Target, a plant Gag-pol polyprotein (possibly a single domain of it): MEPQKEVVQAVKPPVLDDTNFPYRKTQIRAFIKALDEKAWKSVLTSWTPPTITNAADDTTAKLEIDWTVAEDKVSNQNAKALNAIFYGVDQERFKLISTCESAKDAWEILSTTYEGTIGVRLSKL

Starting nanobody (VHH): EVQLVESGGGLVQTGDSLRLSCAASGSDFSRKNYAWFRQAPGKQRELVARVFLNGVTDYADFAKVRFTISRDTAKQTVYLQMSSLRPEDTAVYYCAVFIDFEYYWGQGTQVTVSS

Predicted complex (target, then binder):
């Protein structure tokens, strides 16, 4: 299966770097919303893999074969957003986010790298 | 609602090491991105190092060899270990946290390196 023909044509926007991040951010956001409006909401809210809690209040990862339809949908929404972000960045940016499982985390890290040269605010002490 | 308190600055000699600390108040310490910046007299504030919520670090070129950023979640503290200090490292060092697409800063701690 060539998984990338239609995705590459639709998802291969200009390479993100420090100088074009404001423009690229808008393009990636628009692309994700066009794929699935709920996928963009995954960038705004955290996704974590489903877990199961035993009688002792311990939690462990829920097997994917046991995921409900709703859990599958949320996972897929996050995956769409995360994939769009991964293909929208250069290799240097990808190294910072490659271990993220949440589209929100990946987006937060990228935003942090861009905002390092903008405005100063003091924390209260 | 986060507050940052830097400490550990001072006067040291060329070649010395110094560890800066940044105590962070507020919730969700491990879910935030932190950075150290510095500003020398007459110069613009510049990035030194960042530590991201996933544990990955990022350094300015001048800092890659001599400085190490780290964090301790139990103490809610971000560190900057500086070694082989030089007079050009003289600056006010600021801890910063990235919240809602903006950096928020501490008051800074002065580091002065004499020859």
């Amino acid at each position: 299966m060539e998984p990338q023909k239609e995705v590459v044509q639709a998802v291969k926007p200009p390479v993100l770097d420090d100088t074009n991040f404001p423009y690229r951010k808008t393009q990636i956001r628009a692309f994700i919303k066009a794929l699935d409006e709920k996928a963009w909401k995954s960038v705004l809210t955290s996704w974590t893999p489903p877990t199961i809690t035993n009688a002792a209040d311990d939690t462990t990862a829920k097997l994917e074969i046991d995921w409900t339809v709703a859990e599958d949908k949320v996972s897929n929404q996050n995956a769409k957003a995360l994939n769009a972000i991964f293909y929208g960045v250069d290799q240097e940016r990808f190294k910072l986010i490659s271990t993220c499982e949440s589209a929100k985390d990946a987006w937060e890290i990228l935003s942090t790298t861009y905002e390092g040269t903008i405005g100063v605010r003091l924390s209260k002490l | 609602e986060v507050q940052l308190v830097e400490s550990g600055g001072g006067l040291v000699q060329t070649g010395d090491s110094l560890r800066l600390s940044c105590a962070a108040s507020g919730s969700d310490f491990s879910r935030k991105n932190y950075a150290w910046f510095r500003q020398a007299p007459g110069k613009q504030r510049e990035l030194v190092a960042r530590v991201f919520l996933n544990g990955v670090t990022d350094y300015a070129d001048f800092a890659k060899v001599r400085f190490t950023i780290s964090r301790d979640t139990a103490k809610q503290t971000v560190y900057l270990q500086m070694s082989s200090l030089r007079p050009e490292d003289t600056a006010v060092y600021y801890c910063a946290v990235f919240i809602d697409f903006e950096y928020y800063w501490g008051q800074g701690t002065q580091v002065t390196v004499s020859s």

The site is a largely helical surface of the target, running from Asp105 through Ile109, Thr112 and Thr113 to Glu115 and Gly116, with Leu96 alongside. In the starting design, the nanobody's CDR1 forms polar contacts with Asp105 and Thr112, and CDR2 covers the hydrophobic Leu96 and Ile109. CDR3 lies against the stretch from Trp107 to Gly116 and, with the adjoining framework, reaches the target's Val120 to Ser123. Residues are numbered sequentially along each chain, not by an antibody scheme.

All structures and binding changes here come from a prediction model's assessment of each interface, not from measurement. Every mutation is in the nanobody, and each variant is built on and compared with the template, the best design up to that point.

## Variant 1: R31F

R31F, in CDR1, is predicted to diminish binding sharply. The nanobody's Arg31 forms a salt bridge with the target's Asp105, and with phenylalanine there the model cannot place the nanobody with confidence. An aromatic ring offers a carboxylate neither a positive charge nor a hydrogen-bond donor, so the lost bridge is the likely cause.

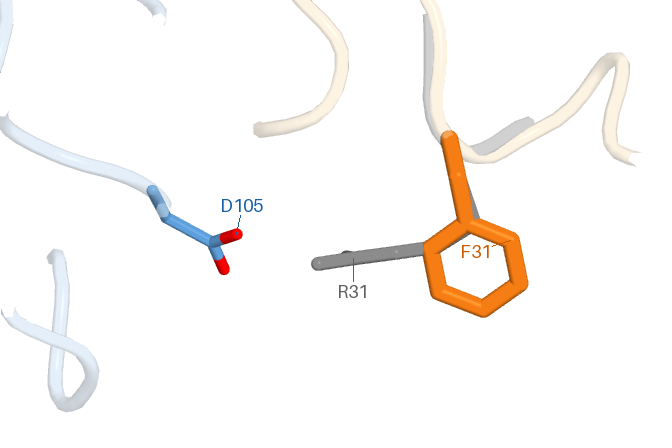
R31F overlaid on the template's pose near the target's Asp105, with the old side chain in gray, the new one in orange and target residues in blue. These views use one predicted model apiece and draw its polar contacts as dashes; the discussion ignores those that don't recur across predictions.

## Variant 2: F52M

With F52M, in CDR2, predicted affinity decreases. Phe52 rests against the target's Leu96, Ile109, Thr112 and Thr113, whereas methionine keeps only Ile109 and Thr112. The nanobody's Asn33 gains a hydrogen bond to the backbone of the target's Glu108, but the variant still falls short. A broad, rigid ring seems to span this patch better than a thin, flexible chain, even though both are hydrophobic.

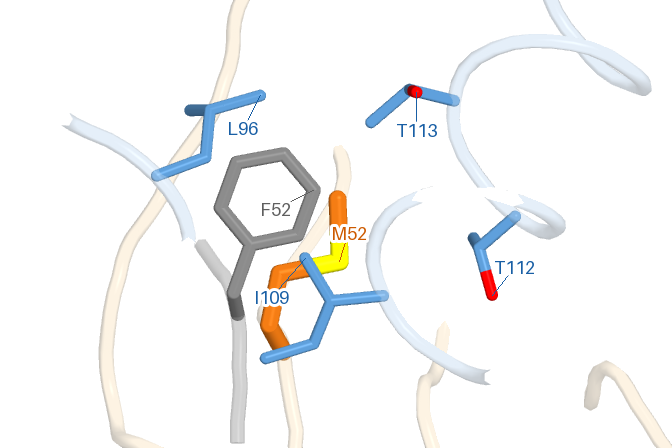
F52M among the target's Leu96, Ile109, Thr112 and Thr113.

## Variant 3: N54S

N54S brings a large decrease in predicted affinity. Asn54, in CDR2, hydrogen-bonds to the backbone of the target's Leu96 and leans on Ile109, while the serine variant yields no reliable binding mode. Serine can also form hydrogen bonds, but it is shorter and probably cannot reach the same backbone partner while staying against Ile109.

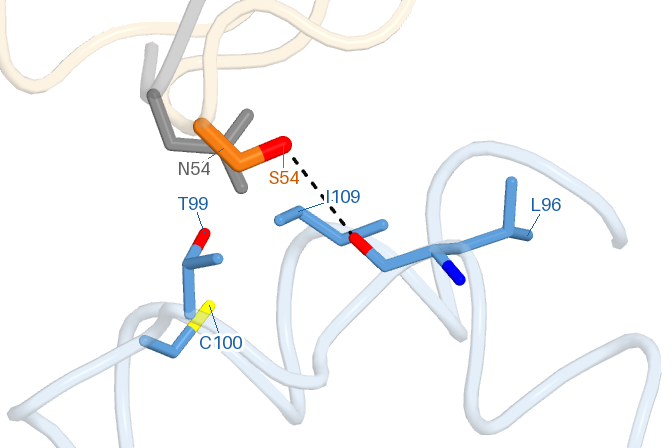
N54S beside the target's Leu96, Thr99, Cys100 and Ile109.

## Variant 4: K32R + R50F

K32R + R50F is predicted to boost binding, and the variant becomes the template. Position 32, in CDR1, has no consistent contact with the target as either lysine or arginine. In CDR2, Arg50 lies on the target's Thr113 and hydrogen-bonds to its backbone. Phe50 gives up that bond but covers a wider area, across Thr112, Thr113 and Gly116.

Elsewhere, the nanobody's framework residue Phe37 picks up the target's Val120 and its Asp58 meets Leu96, while its Tyr103 stops packing against Thr112. Threonine methyl groups and the exposed backbone at a glycine make a plausible seat for a ring. Because the mutations arrive together, however, this variant alone cannot assign the gain to either.

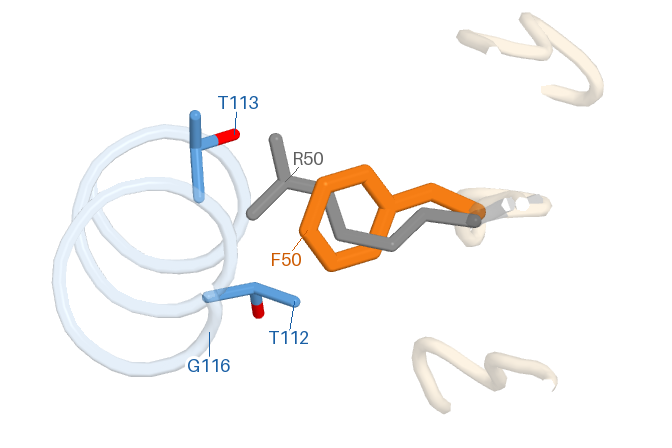
R50F against the target's Thr112, Thr113 and Gly116.

## Variant 5: Y103P

Y103P, in CDR3, is predicted to diminish binding greatly. Tyr103 hydrogen-bonds to the backbone of the target's Thr112 and lies over Glu115 and Gly116. With proline, no dependable complex emerges. Proline removes both the aromatic ring and its hydroxyl, and it also constrains the loop backbone, so several causes may overlap.

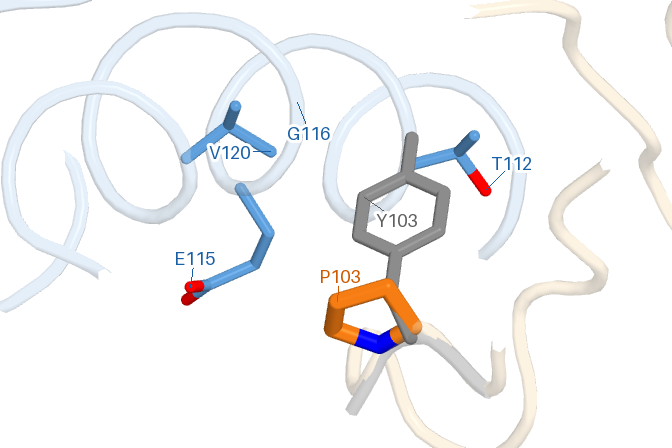
Y103P overlaid on the template's pose near the target's Thr112, Glu115, Gly116 and Val120.

## Variant 6: Y103N

Predicted affinity decreases with Y103N. Asparagine keeps neither tyrosine's bond to the target's Thr112 nor its packing on Glu115 and Gly116, and merely grazes Arg121. The nanobody's Phe98 also loses contact with the target's Ser111. Hydrogen-bonding ability alone appears insufficient here, probably because the amide lacks tyrosine's reach and flat surface.

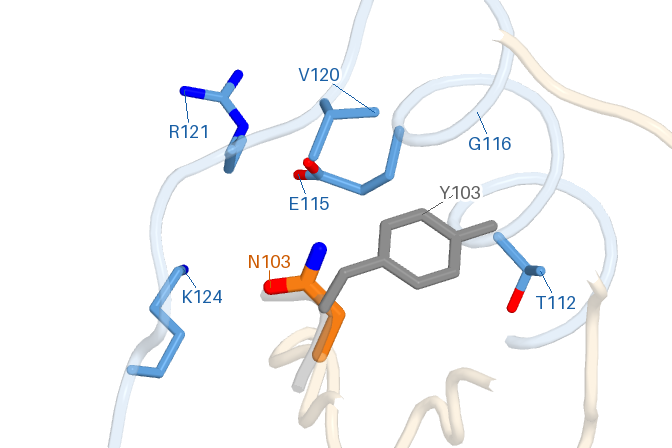
Y103N with the target's Thr112, Glu115, Gly116 and Arg121 among the surrounding residues.

## Variant 7: N33G

For N33G, in CDR1, predicted affinity decreases steeply. Asn33 both hydrogen-bonds to the target's Thr112 and packs against it, and the glycine variant has no convincing docked position. Removing the side chain presumably leaves a gap over this central threonine, and glycine's flexibility may also loosen the loop.

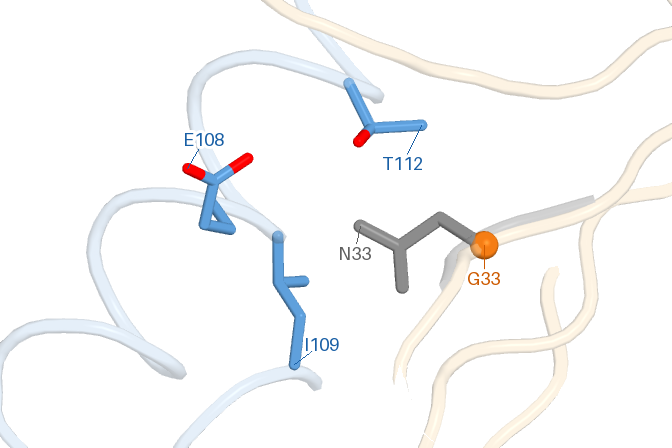
N33G overlaid on the template's pose near the target's Glu108, Ile109 and Thr112.

## Variant 8: Y103D

Y103D is predicted to diminish binding by a wide margin. Aspartate holds no stable contact with the target, so tyrosine's interactions with Thr112, Glu115 and Gly116 all go. The disturbance spreads: the nanobody's Leu53 leaves the target's Ile109, and its Phe98 trades Ser111 and Glu115 for Gly116. The nanobody's Asp100 also ends up near the like-charged Glu108 of the target.

Asparagine is about the same size and costs less in the predictions. This suggests that a negative charge near the target's acidic surface adds to the penalty for losing the ring.

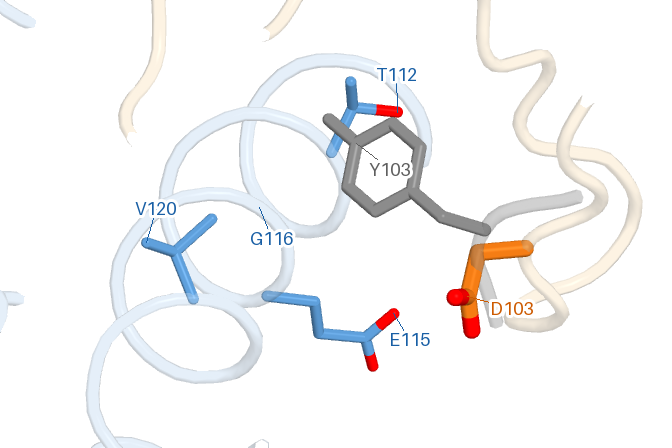
Y103D near the target's Thr112, Glu115, Gly116 and Val120.

## Variant 9: F50R

F50R, which restores the original residue while keeping Arg32, is predicted to diminish binding. Arginine recovers the hydrogen bond to the backbone of the target's Thr113, but loses the ring's contacts with Thr112 and Gly116. The nanobody's Phe37 comes away from Gly116 and Val120, although its Phe101 regains Trp107 and its Tyr103 packs on Thr112 again.

This reversal isolates position 50 and shows that phenylalanine is favored there, so Phe50 stays. Broad packing is apparently worth more at this spot than the backbone hydrogen bond. Whether Arg32 contributes anything remains open.

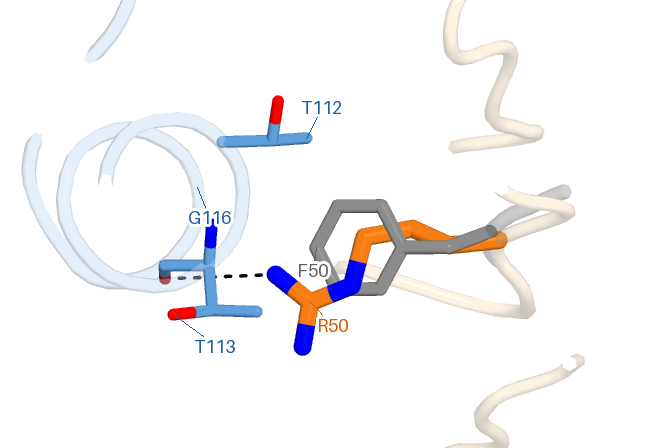
F50R against the target's Thr112, Thr113 and Gly116.

## Variant 10: R31E

R31E causes a large decrease in predicted affinity. It puts a negative charge where Arg31 pairs with the target's Asp105, and the model finds no trustworthy arrangement of the complex. Repulsion is plausible, but neutral phenylalanine fares badly too, so loss of the salt bridge is the simplest explanation for both.

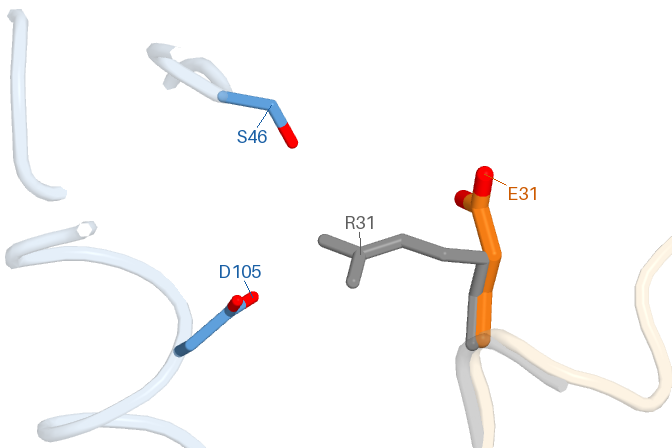
R31E overlaid on the template's pose near the target's Ser46 and Asp105.

## Variant 11: T57S

With T57S, in CDR2, predicted affinity increases, and the mutation is carried into the template. Thr57 has no persistent contact with the target, and serine only brushes Leu96. So faint a contact does not explain the gain. Removing a methyl group might let this part of CDR2 settle differently, but that is conjecture.

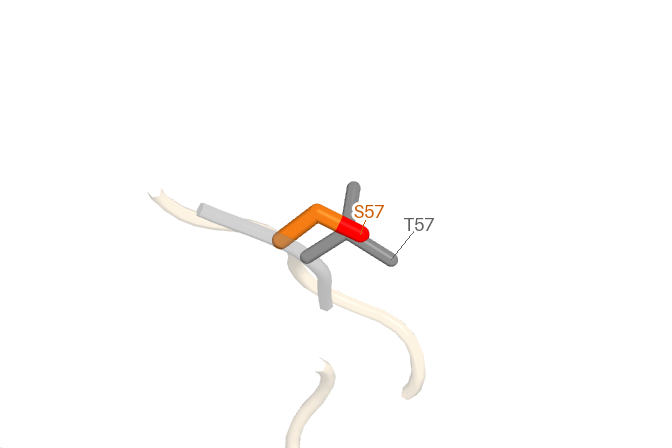
T57S, with no target residue close enough to be drawn.

## Variant 12: V56L + Y103H

Predicted affinity decreases for V56L + Y103H. In CDR2, leucine sits against the target's Leu96 just as valine does. In the current template, Tyr103 bonds to the backbone of the target's Thr112 and covers Thr112, Glu115, Gly116 and Val120, whereas histidine only skims Glu115 and Arg121.

The nanobody's Asn54 also loses a hydrogen bond the template makes to the target's Thr99, its Phe98 leaves Ser111, and its Asp100 comes close to the like-charged Glu108. The contacts point toward histidine, a smaller ring without the hydroxyl, but the effects of the two mutations are not separated.

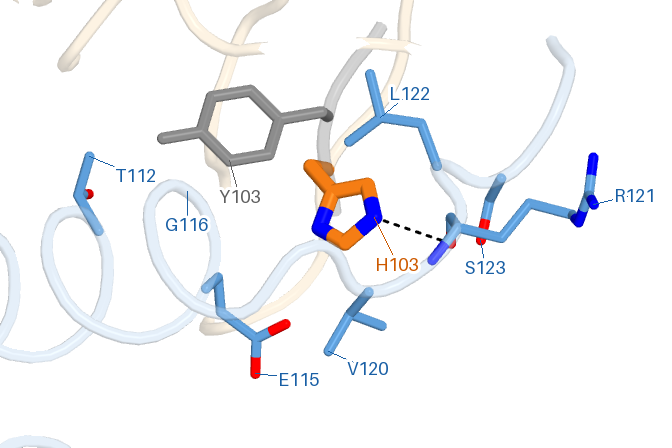
Y103H with nearby target residues including Thr112, Glu115, Gly116, Val120 and Arg121.

## Variant 13: Y103L

Y103L is predicted to diminish binding severely. The model no longer settles on a bound position once leucine replaces the tyrosine that spans the target's Thr112, Glu115, Gly116 and Val120. Leucine is hydrophobic, but it is neither flat nor able to hydrogen-bond through its side chain. Taken with the polar replacements, this suggests that the position needs ring, reach and hydroxyl in combination.

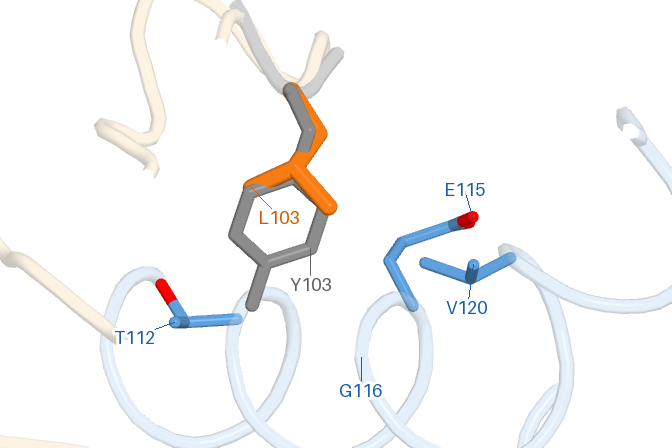
Y103L overlaid on the template's pose near the target's Thr112, Glu115, Gly116 and Val120.

## Variant 14: D58T + Y103M

With D58T + Y103M, predicted affinity decreases greatly. In the template, Asp58 of CDR2 rests on the target's Leu96, and Tyr103 bonds to the backbone of Thr112. The variant's placement is too uncertain to read new contacts from. Methionine has length but no ring or hydroxyl, so the result fits the other substitutions at 103, while the effect of D58T remains unknown.

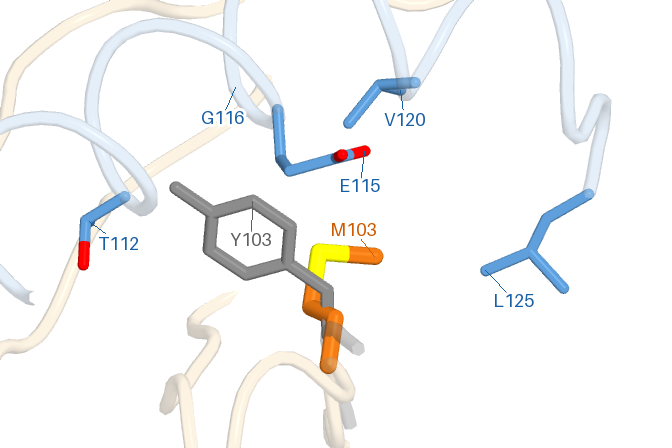
Y103M overlaid on the template's pose near the target's Thr112, Glu115, Gly116 and Val120.

## Variant 15: L53R

L53R, in CDR2, is predicted to diminish binding strongly. Leu53 packs against the target's Asp105, and although arginine could in principle pair with that carboxylate, the variant produces no credible pose. The nanobody's Arg31 already engages Asp105, so another long, charged side chain may crowd the spot. A nearby acidic residue does not guarantee a useful salt bridge.

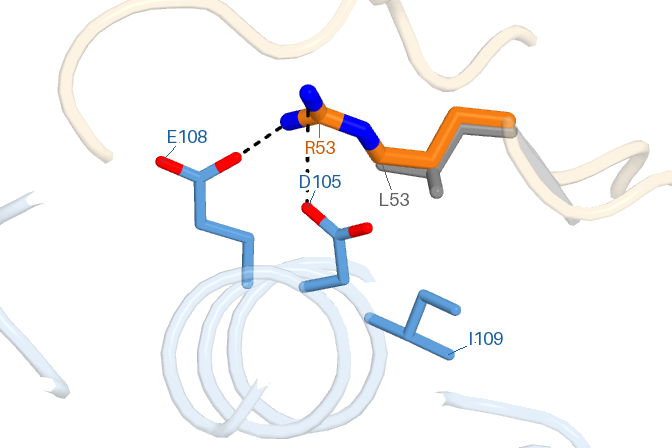
L53R near the target's Asp105, Glu108 and Ile109.

## Variant 16: L53Y

Predicted affinity decreases markedly with L53Y. Leucine's packing on the target's Asp105 gives way to a complex that the model cannot define with confidence. Tyrosine and arginine differ in chemistry, but both are longer and more polar than leucine, which suggests a tight space suited to a compact nonpolar side chain.

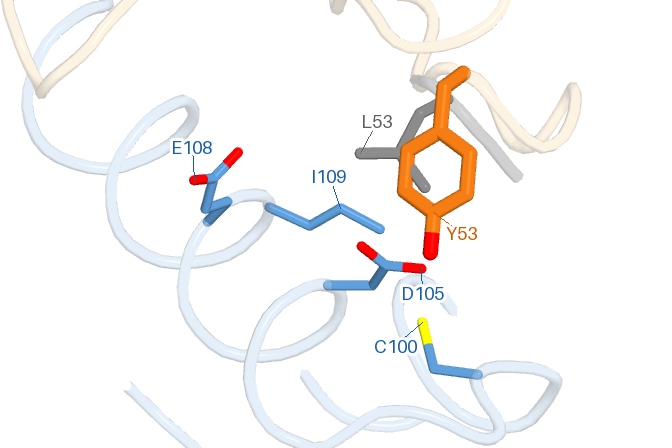
L53Y overlaid on the template's pose near the target's Cys100, Asp105, Glu108 and Ile109.

## Variant 17: V56A + F101Y

V56A + F101Y leads to a large decrease in predicted affinity. In the template, Val56 touches the target's Leu96 and Phe101, in CDR3, touches Ser111, but the variant leaves the nanobody's position unresolved. Alanine may be too small to cover Leu96, or tyrosine's added hydroxyl may fit poorly. Neither mutation is tested alone, so either or both could be responsible.

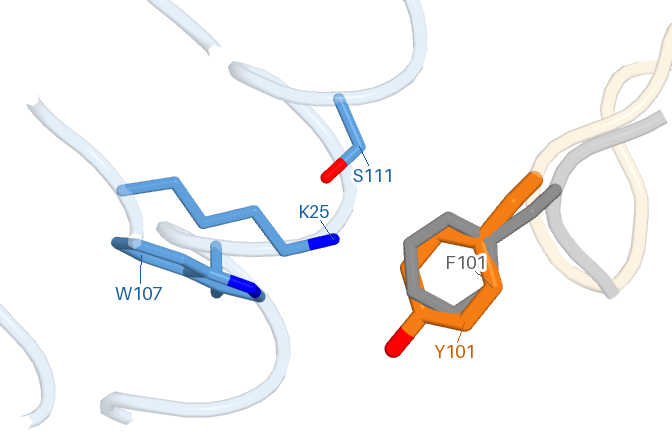
F101Y overlaid on the template's pose near the target's Lys25, Trp107 and Ser111.

## Variant 18: F101Q

F101Q is predicted to boost binding, and the mutation is kept. Phenylalanine's packing on the target's Ser111 is replaced by a hydrogen bond from glutamine to the target's Lys25. The amide oxygen can accept a bond from lysine's amino group, which a phenyl ring does poorly at best. A flexible polar side chain therefore seems a better match for this part of the site.

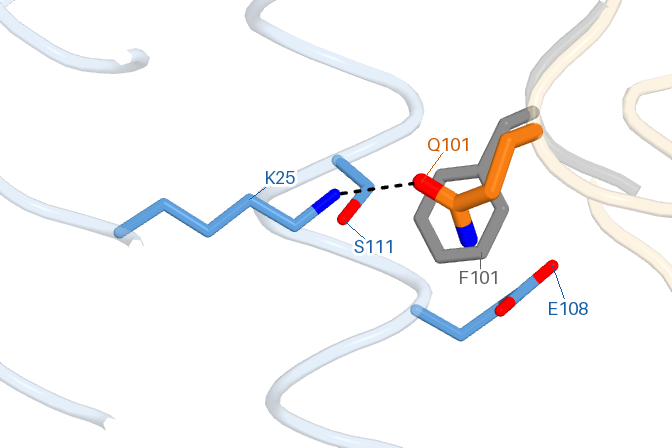
F101Q near the target's Lys25, Glu108 and Ser111.

## The resulting design

The best design overall carries K32R + R50F + T57S + F101Q. Its predicted affinity increases greatly over the start, though the modelled interface is only moderately confident.

Final sequence: EVQLVESGGGLVQTGDSLRLSCAASGSDFSRRNYAWFRQAPGKQRELVAFVFLNGVSDYADFAKVRFTISRDTAKQTVYLQMSSLRPEDTAVYYCAVFIDQEYYWGQGTQVTVSS

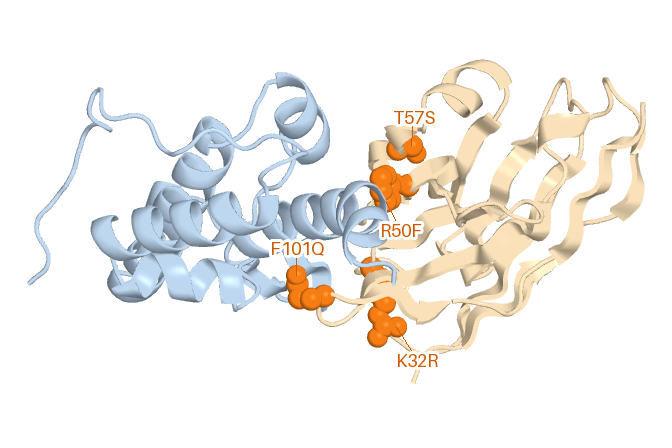
The whole final complex, with the target in pale blue, the nanobody in pale orange and the side chains that differ from the start as orange spheres.

## What the target wants

The predictions favor aromatic cover over the target's helical surface around Thr112. The nanobody's Phe50 spans Thr112, Thr113, Gly116 and Thr117, and its Phe52 links Thr112 to the Leu96 and Ile109 patch. Tyr103 combines packing on Thr112, Glu115 and Gly116 with a hydrogen bond to the Thr112 backbone, and every variant that replaces it is predicted to bind less well. The nanobody's Phe37 and Phe98 add to this cover but are untested.

Around the rings, the predictions favor polar groups of the right length: Arg31 for the target's Asp105, Asn33 for Thr112, Asn54 for the Leu96 backbone and Thr99, and Gln101 for Lys25. Nanobody position 53 does best with leucine, a compact hydrophobe against Asp105 and Ile109. Serine is preferred to threonine at 57 for unclear reasons, and the individual roles of Arg32, Val56 and Asp58 are unsettled.

The predictions argue against giving up the rings at 50, 52 or 103, shortening the asparagines at 33 or 54, and enlarging position 53. They also disfavor removing the positive charge at 31 or placing acidic side chains at 31 or 103, close to the target's own Asp105 and Glu115.